Designing a nanobody against bacterial PolC

How can one binder satisfy a surface that mixes acidic side chains, a basic patch, exposed backbone and aromatic rings? This site on the bacterial PolC-type DNA polymerase III poses that problem, since a polar group buried at an interface generally needs a partner to replace the water it loses.

Target sequence: MTDKSDINFIAIDFETATSKRASICEVGICVIRHGEIAETRSWLVRPEDNRYQYWNIKVHGIRPHDTEDAPDFRQVWEEIERTYLDEFDTFVAHNVPFDRSCLQHSAELYRIHLPELKWICSLQMARKIYSFGCNSLDYLCEQLGIEQRTHHRAGDDAEMCARLYLREINDMANNQNNRKL

Starting nanobody: QVQLVESGGGLVQAGDSLRLSCAASGRTFSVHAMGWFRQALGKEREFVAVINRYGDRTYYTDSVKGRFTISRDNAKNTVYLQMNSLKPEDTAVYYCARLGDGFKGYGDPGDAVDYWGQGTQVTVSS

In silico complex, binder last:
């Protein structure tokens, strides 16, 4: 059995305003402390020039007027780093190449020095341990019976990702125990 | 493996309509988003339309809104592009695409494609 006291991470989700990876317009996190949800938070972010592509607006519902007075990514990241990154060094995301690239490009744009972070991909984990044929976040949650919140904020997707990864840890541990039988 | 086979291309006059079809093989068609892309001679491949796995959300590039309609029939493993009021600038090779399970529903859909079709030529004469 995996010891819950060793399960500590931040699930993270970025929404973008355009096809540019540095165009983050919302950040969501779900903090897992000792295997339990400690906090779910969202921040609206003013992207560069507050520019949006129509398609992005249609999917996530965030519009230029929602973010025209929001903090920029440097301000939001500074709060996240100050609040959480002394305690946590591990980010979990569903499709890490996307979210890691968003962070890397945003750090370059806003001249942020990133700490050393570990990334775990819940999508890649699902590909290893399940055989559903599709591993999108909403489909996996549907198939595994994980509570799906109405997608109002990036924090809701981050929480779904956190719950999925907690389930994946448990299922992987059970699969390894079964193989030894 | 997934194979995507387009059909319905051809030569038409401006103002005409065409319907493209894309037959997909494989067992997981109904759980992936699907898209249409096009590449005009001498240009980069560009996004045209995307439809989610349920068929109830669709997205279009600006130049085709109101003229093109993407749809899907999951029972037949087929995605369609109805193209109305065709213009000479719609001339291109049209590609069917399946979007991978990492696709967020927006962004740069070309980066999310995990399978491409062979393409079908659409030529719109003035």
């Amino acid at each position: 059995m995996t010891d819950k006291s060793d399960i500590n991470f931040i699930a993270i989700d970025f929404e973008t305003a355009t096809s540019k990876r540095a165009s983050i317009c919302e950040v969501g996190i779900c903090v897992i402390r000792h295997g339990e949800i400690a906090e779910t938070r969202s921040w609206l972010v003013r992207p560069e020039d507050n520019r949006y592509q129509y398609w992005n607006i249609k999917v996530h519902g965030i519009r230029p007027h929602d973010t025209e007075d929001a903090p920029d990514f440097r301000q939001v990241w500074e709060e996240i780093e100050r609040t959480y990154l002394d305690e946590f060094d591990t980010f979990v995301a569903h499709n890490v190449p996307f979210d890691r690239s968003c962070l890397q490009h945003s750090a370059e744009l806003y001249r942020i020095h990133l700490p050393e972070l570990k990334w775990i991909c819940s999508l890649q984990m699902a590909r290893k341990i399940y055989s559903f044929g599709c591993n999108s976040l909403d489909y996996l949650c549907e198939q595994l019976g994980i509570e799906q919140r109405t997608h109002h904020r990036a924090g809701d997707d981050a929480e779904m990702c956190a719950r999925l990864y907690l389930r994946e840890i448990n299922d992987m541990a059970n699969n390894q125990n079964n193989r030894k039988l | 493996q997934v194979q995507l086979v387009e059909s319905g291309g051809g030569l038409v006059q401006a103002g005409d309509s065409l319907r493209l079809s894309c037959a997909a093989s494989g067992r997981t068609f109904s759980v992936h988003a699907m898209g249409w892309f096009r590449q005009a001679l001498g240009k980069e491949r560009e996004f045209v339309a995307v439809i989610n796995r349920y068929g109830d959300r669709t997205y279009y590039t600006d130049s085709v809104k109101g003229r093109f309609t993407i749809s899907r029939d999951n029972a037949k493993n087929t995605v369609y592009l109805q193209m109305n009021s065709l213009k000479p600038e719609d001339t291109a090779v049209y590609y069917c695409a399946r979007l991978g399970d990492g696709f967020k529903g927006y962004g740069d859909p070309g980066d999310a494609v995990d399978y491409w079709g062979q393409g079908t030529q659409v030529t719109v004469s003035s």

Every structure and every verdict on binding here is computed, with no experiment behind it. Residues are numbered sequentially along each chain, not by an antibody scheme. Each variant is made from, and compared with, the parent sequence, meaning the best design so far.

1. The binder's Asp111, in CDR3, only grazes the target's Arg21. What does D111T do? Prediction: The variant is expected to bind worse. It has no reliable modelled pose, and so slight a contact hardly explains that, though the lost charge may matter.

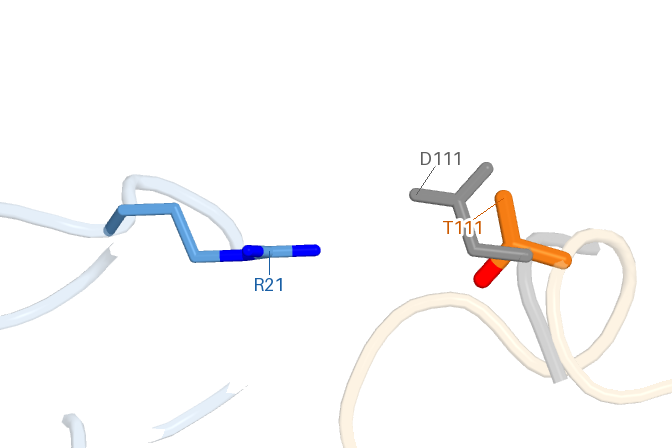
D111T beside the target's Arg21, with the old side chain gray, the new one orange and target residues blue. The close-ups each come from a single predicted structure, whose polar contacts are dashed; the text follows the consensus of the predictions, so the two can differ.

2. The binder's Tyr59, in CDR2, rests against the target's Trp55, Lys58 and Val59, while Gly105, in CDR3, hydrogen-bonds to that tryptophan through its backbone. How do Y59W and G105F fare together? Prediction: Predicted affinity is lower. The variant finds no dependable pose. Both edits add bulk near the target's Trp55, so crowding is plausible, but either could be responsible.

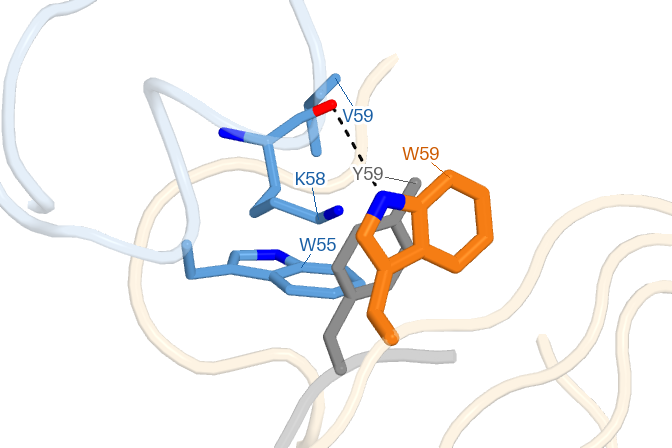
Y59W with the target's Trp55, Lys58 and Val59.

3. In CDR1, the binder's Val31 touches the target's Cys134 and Tyr139, and in CDR3, Pro109 touches the target's Trp55. What follows from V31A with P109L? Prediction: This variant is predicted to bind better and becomes the parent sequence. Both new residues keep the same partners, while the framework's Phe47 loses contact with Trp55. The contacts do not explain the gain, and neither edit can be credited alone.

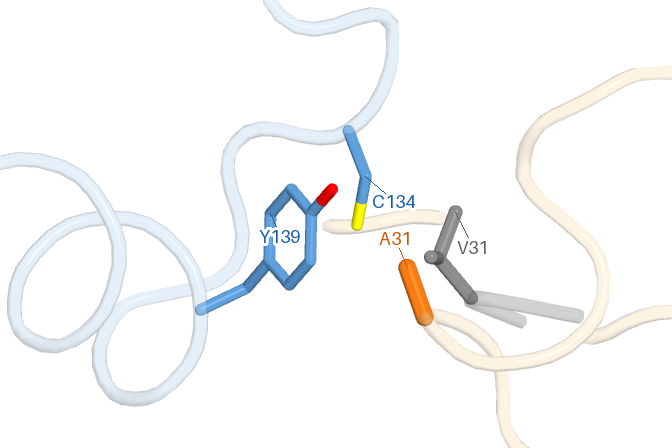
V31A with the target's Cys134 and Tyr139.

4. The binder's Lys104, in CDR3, forms salt bridges with the target's Asp13 and Glu15, hydrogen-bonds to the Phe14 backbone and leans on Phe98. Does K104R change anything? Prediction: Predicted affinity is about the same, so lysine stays. Arginine keeps those interactions and adds a salt bridge to the target's Asp99. This acidic pocket appears to accept either positive side chain.

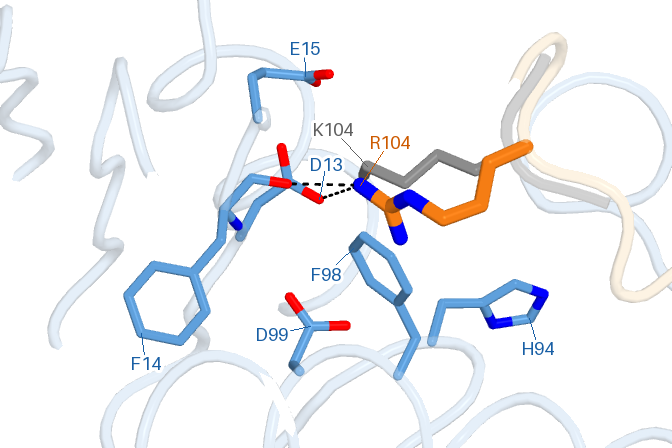
K104R among the target's Asp13, Phe14, Glu15, Phe98 and Asp99.

5. In CDR3, the binder's Asp101 pairs with the target's Arg127, hydrogen-bonds to Asn135 and touches Leu123, Cys134 and Ser136. What if D101Y is combined with G105V, at the glycine bonded to the target's Trp55? Prediction: The variant is a far poorer predicted binder. No trustworthy pose emerges. Tyrosine cannot form the salt bridge, and valine restricts a backbone that glycine leaves flexible, but this pair cannot separate the effects.

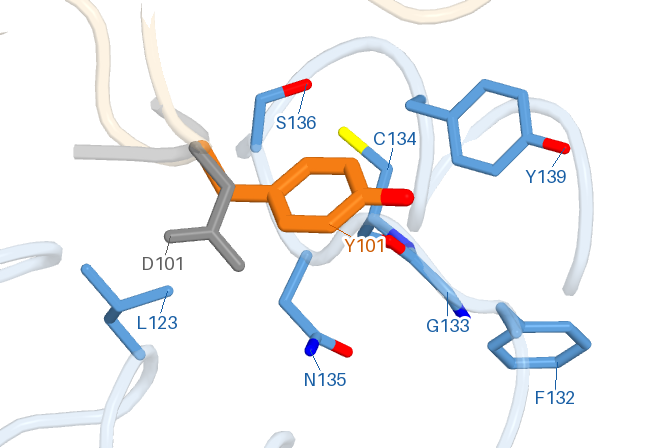
D101Y, overlaid on the parent's pose, near the target's Leu123, Cys134, Asn135 and Ser136.

6. The binder's His32, in CDR1, lies against the target's Cys134. What comes of H32F? Prediction: The edit is expected to help, and it is carried forward. Phenylalanine touches both Gly133 and Cys134 of the target, although the binder's Asp101 slips away from Leu123. A less polar ring probably suits this uncharged stretch of loop.

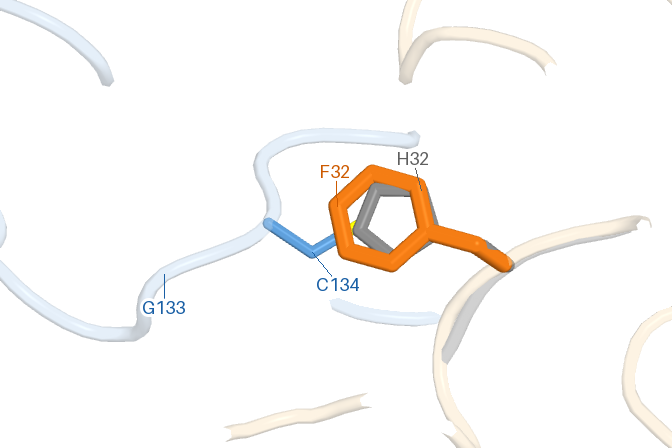
H32F against the target's Gly133 and Cys134.

7. The binder's Phe32 now covers the target's Gly133 and Cys134. How does F32L compare? Prediction: Leucine is predicted to bind far worse, so phenylalanine remains. Only the Cys134 contact survives. Histidine also touches just Cys134, so the lost contact seems an incomplete explanation. A flat ring may matter more here than hydrophobicity alone.

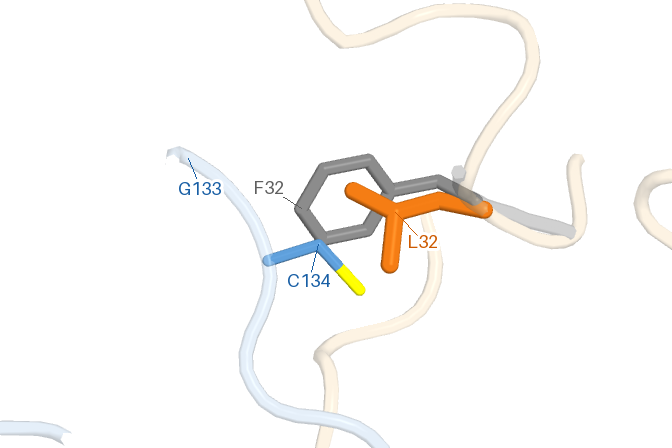
F32L against the target's Gly133 and Cys134.

8. Also in CDR1, the binder's Thr28 meets the target's Gly133. What is the effect of T28G? Prediction: A weaker binder is expected. Glycine makes no lasting target contact, and the binder's Phe32 also leaves Gly133, though its Tyr106 gains packing against the target's Thr16. Removing the side chain may both reduce contact and loosen CDR1.

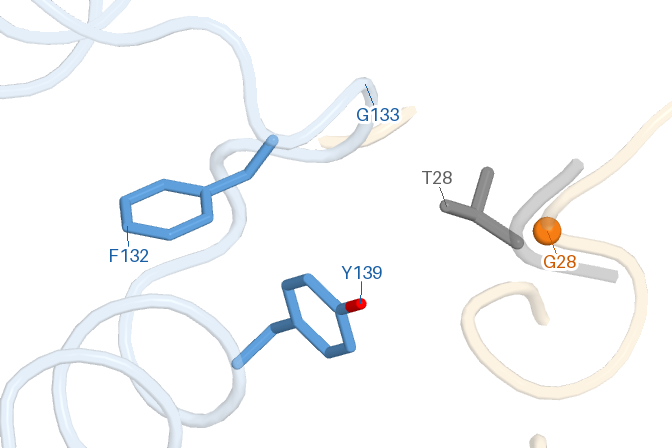
T28G near the target's Phe132, Gly133 and Tyr139.

9. In the current parent sequence, Asp101 pairs with the target's Arg127, bonds to the Asn135 backbone and touches Asn135 and Ser136. What does D101Y do alone? Prediction: Predicted affinity is far lower. Again there is no reliable pose, this time with Gly105 intact. The position probably needs a compact, negative side chain, and tyrosine is large and neutral.

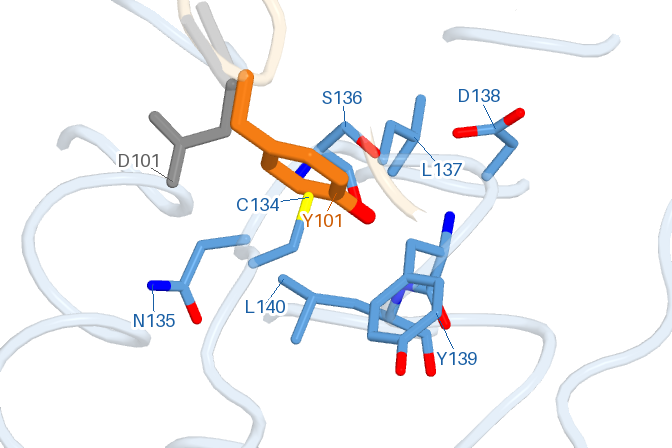
D101Y, overlaid on the parent's pose, beside the target's Cys134, Asn135 and Ser136.

10. The binder's Arg53, in CDR2, forms salt bridges with the target's Asp138 and Glu142 and rests on Tyr139, while Gly105 bonds to the target's Trp55. How does R53V with G105M turn out? Prediction: The pair is expected to hurt greatly. The variant cannot be placed with confidence. Valine would leave the two acids without their positive partner, but methionine in place of glycine could also be responsible.

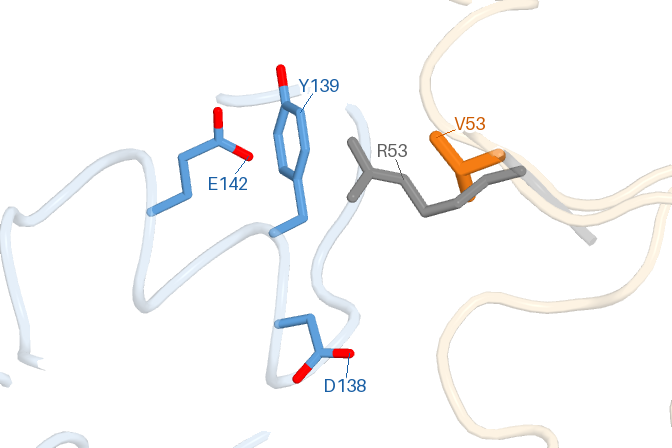
R53V with the target's Asp138, Tyr139 and Glu142.

11. In CDR3, the binder's Tyr106 hydrogen-bonds to the target's Glu15 and Thr16 backbone and nestles against Trp55, Asn56, Val59 and His60. The binder's Leu109 touches Trp55 too. What about Y106F with L109M? Prediction: This variant is a poorer predicted binder. Phenylalanine only brushes the target's Ser19, Asn56 and Val59, and methionine holds no steady contact. The missing hydroxyl may have anchored the ring, although the two edits cannot be judged separately.

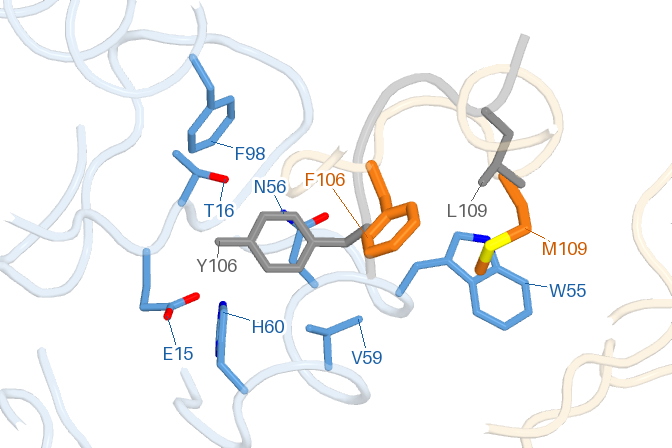
Y106F and L109M with the target's Glu15, Thr16, Trp55, Asn56, Val59 and His60.

12. In CDR2, the binder's Arg57 hydrogen-bonds to the backbone of the target's Val59, and the binder's Tyr59 lies on the target's Trp55, Lys58 and Val59. Where do R57T and Y59V lead? Prediction: The variant is expected to be a stronger binder, and both edits join the parent sequence. Threonine touches the target's Lys58, and valine touches its Tyr54, Trp55 and Lys58. The binder's own Tyr54 gains a hydrogen bond to the target's Asp138, and the framework's Lys65 meets the target's Tyr54, while Phe32 loses the target's Gly133. Smaller side chains may let CDR2 settle better against the helix, though neither edit is tested alone.

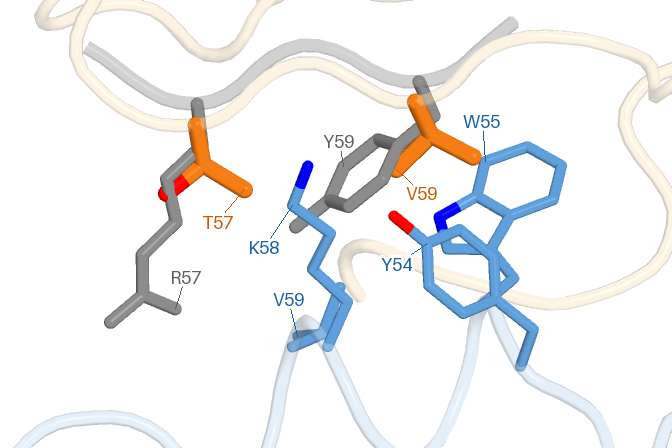
R57T and Y59V with the target's Tyr54, Trp55, Lys58 and Val59.

13. In CDR3, the binder's Gly107 skims the target's Trp55 and Leu109 sits against it. What happens with G107L and L109R? Prediction: The variant is predicted to bind worse. The new leucine packs against Trp55, but arginine leaves it and only grazes the target's Arg21, a like charge. Despite new contacts with the target's Phe98 and Asp99, the binder loses hydrogen bonds to Phe14, Lys58 and Asp138. Together the edits may shift the whole fit.

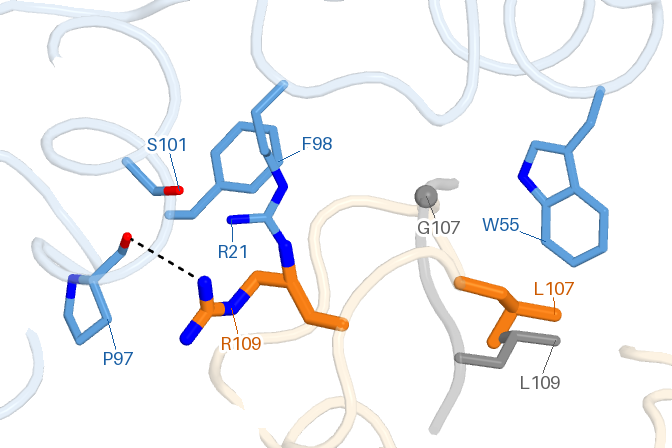
G107L and L109R near the target's Arg21 and Trp55, with the parent overlaid on the new pose.

14. The binder's Phe103, in CDR3, also lies against the target's Trp55. What does F103H bring? Prediction: A much weaker binder is expected. Histidine keeps no stable target contact, the binder's Val50 loses Trp55, and CDR2's hydrogen bonds to the target's Lys58 and Asp138 disappear. A smaller, more polar ring probably cannot sustain the hydrophobic cluster around the tryptophan.

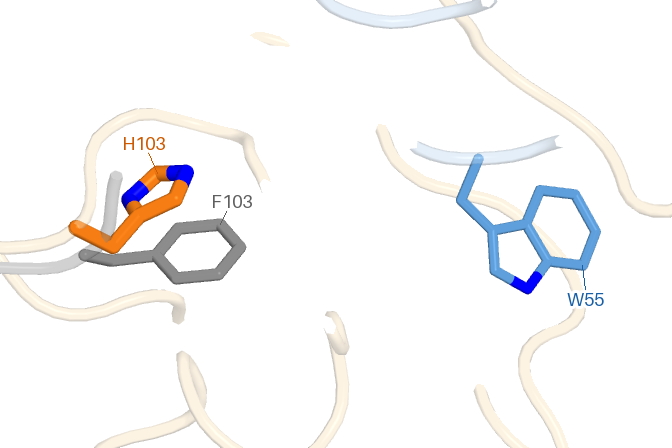
F103H beside the target's Trp55.

15. The binder's Tyr106 still bonds to the target's Glu15 and Thr16 and touches Trp55, Asn56, Val59 and His60. How does Y106T, with a hydroxyl on a short side chain, compare? Prediction: Predicted affinity is lower. Threonine bonds to Thr16 and touches Asn56 and Val59, but loses Glu15, Trp55 and His60. The binder's Lys104 gains the target's Asp99 while losing Glu15 and the Phe14 backbone. Taken with the phenylalanine variant, this suggests that the site favors ring and hydroxyl together.

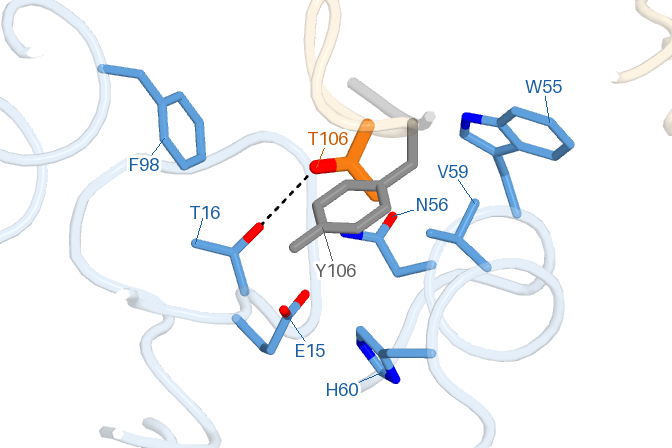
Y106T with the target's Glu15, Thr16, Trp55, Asn56, Val59 and His60.

The best design overall is variant 12, carrying V31A, H32F, R57T, Y59V and P109L. It has a confidently modelled interface and is predicted to bind far better than the starting nanobody.

Final sequence: QVQLVESGGGLVQAGDSLRLSCAASGRTFSAFAMGWFRQALGKEREFVAVINRYGDTTVYTDSVKGRFTISRDNAKNTVYLQMNSLKPEDTAVYYCARLGDGFKGYGDLGDAVDYWGQGTQVTVSS

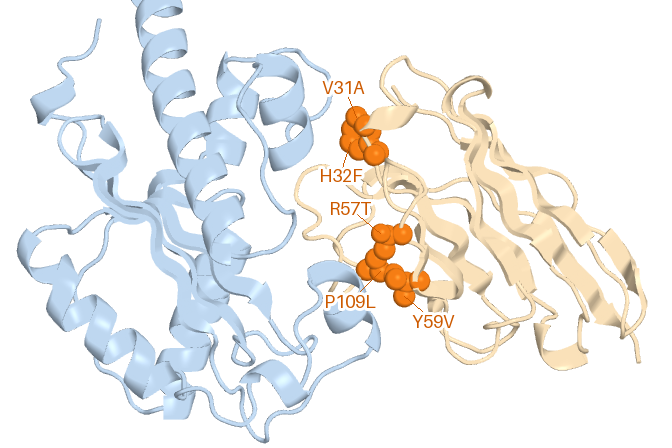
The final complex, with the target pale blue, the binder pale orange and side chains that differ from the start as orange spheres.

What does this target want from a binder? The predictions favor an interface led by CDR3: aspartate at 101 facing the target's Arg127, phenylalanine at 103 on Trp55, lysine or arginine at 104 by Asp13 and Glu15, and tyrosine at 106 reaching Glu15 and Thr16. In CDR1 they favor phenylalanine at 32 against the target's Cys134, with Thr28 retained. Compact residues at 57 and 59 are favored as a pair, as are Ala31 and Leu109. The binder's Arg53, facing the target's Asp138 and Glu142, and its Gly105 seem worth keeping, though neither is changed alone.

The predictions argue against tyrosine at 101, histidine at 103, threonine at 106 or 111, leucine at 32 and glycine at 28. They also discourage side chains at 105, since every variant with one there loses its pose, although always alongside another edit.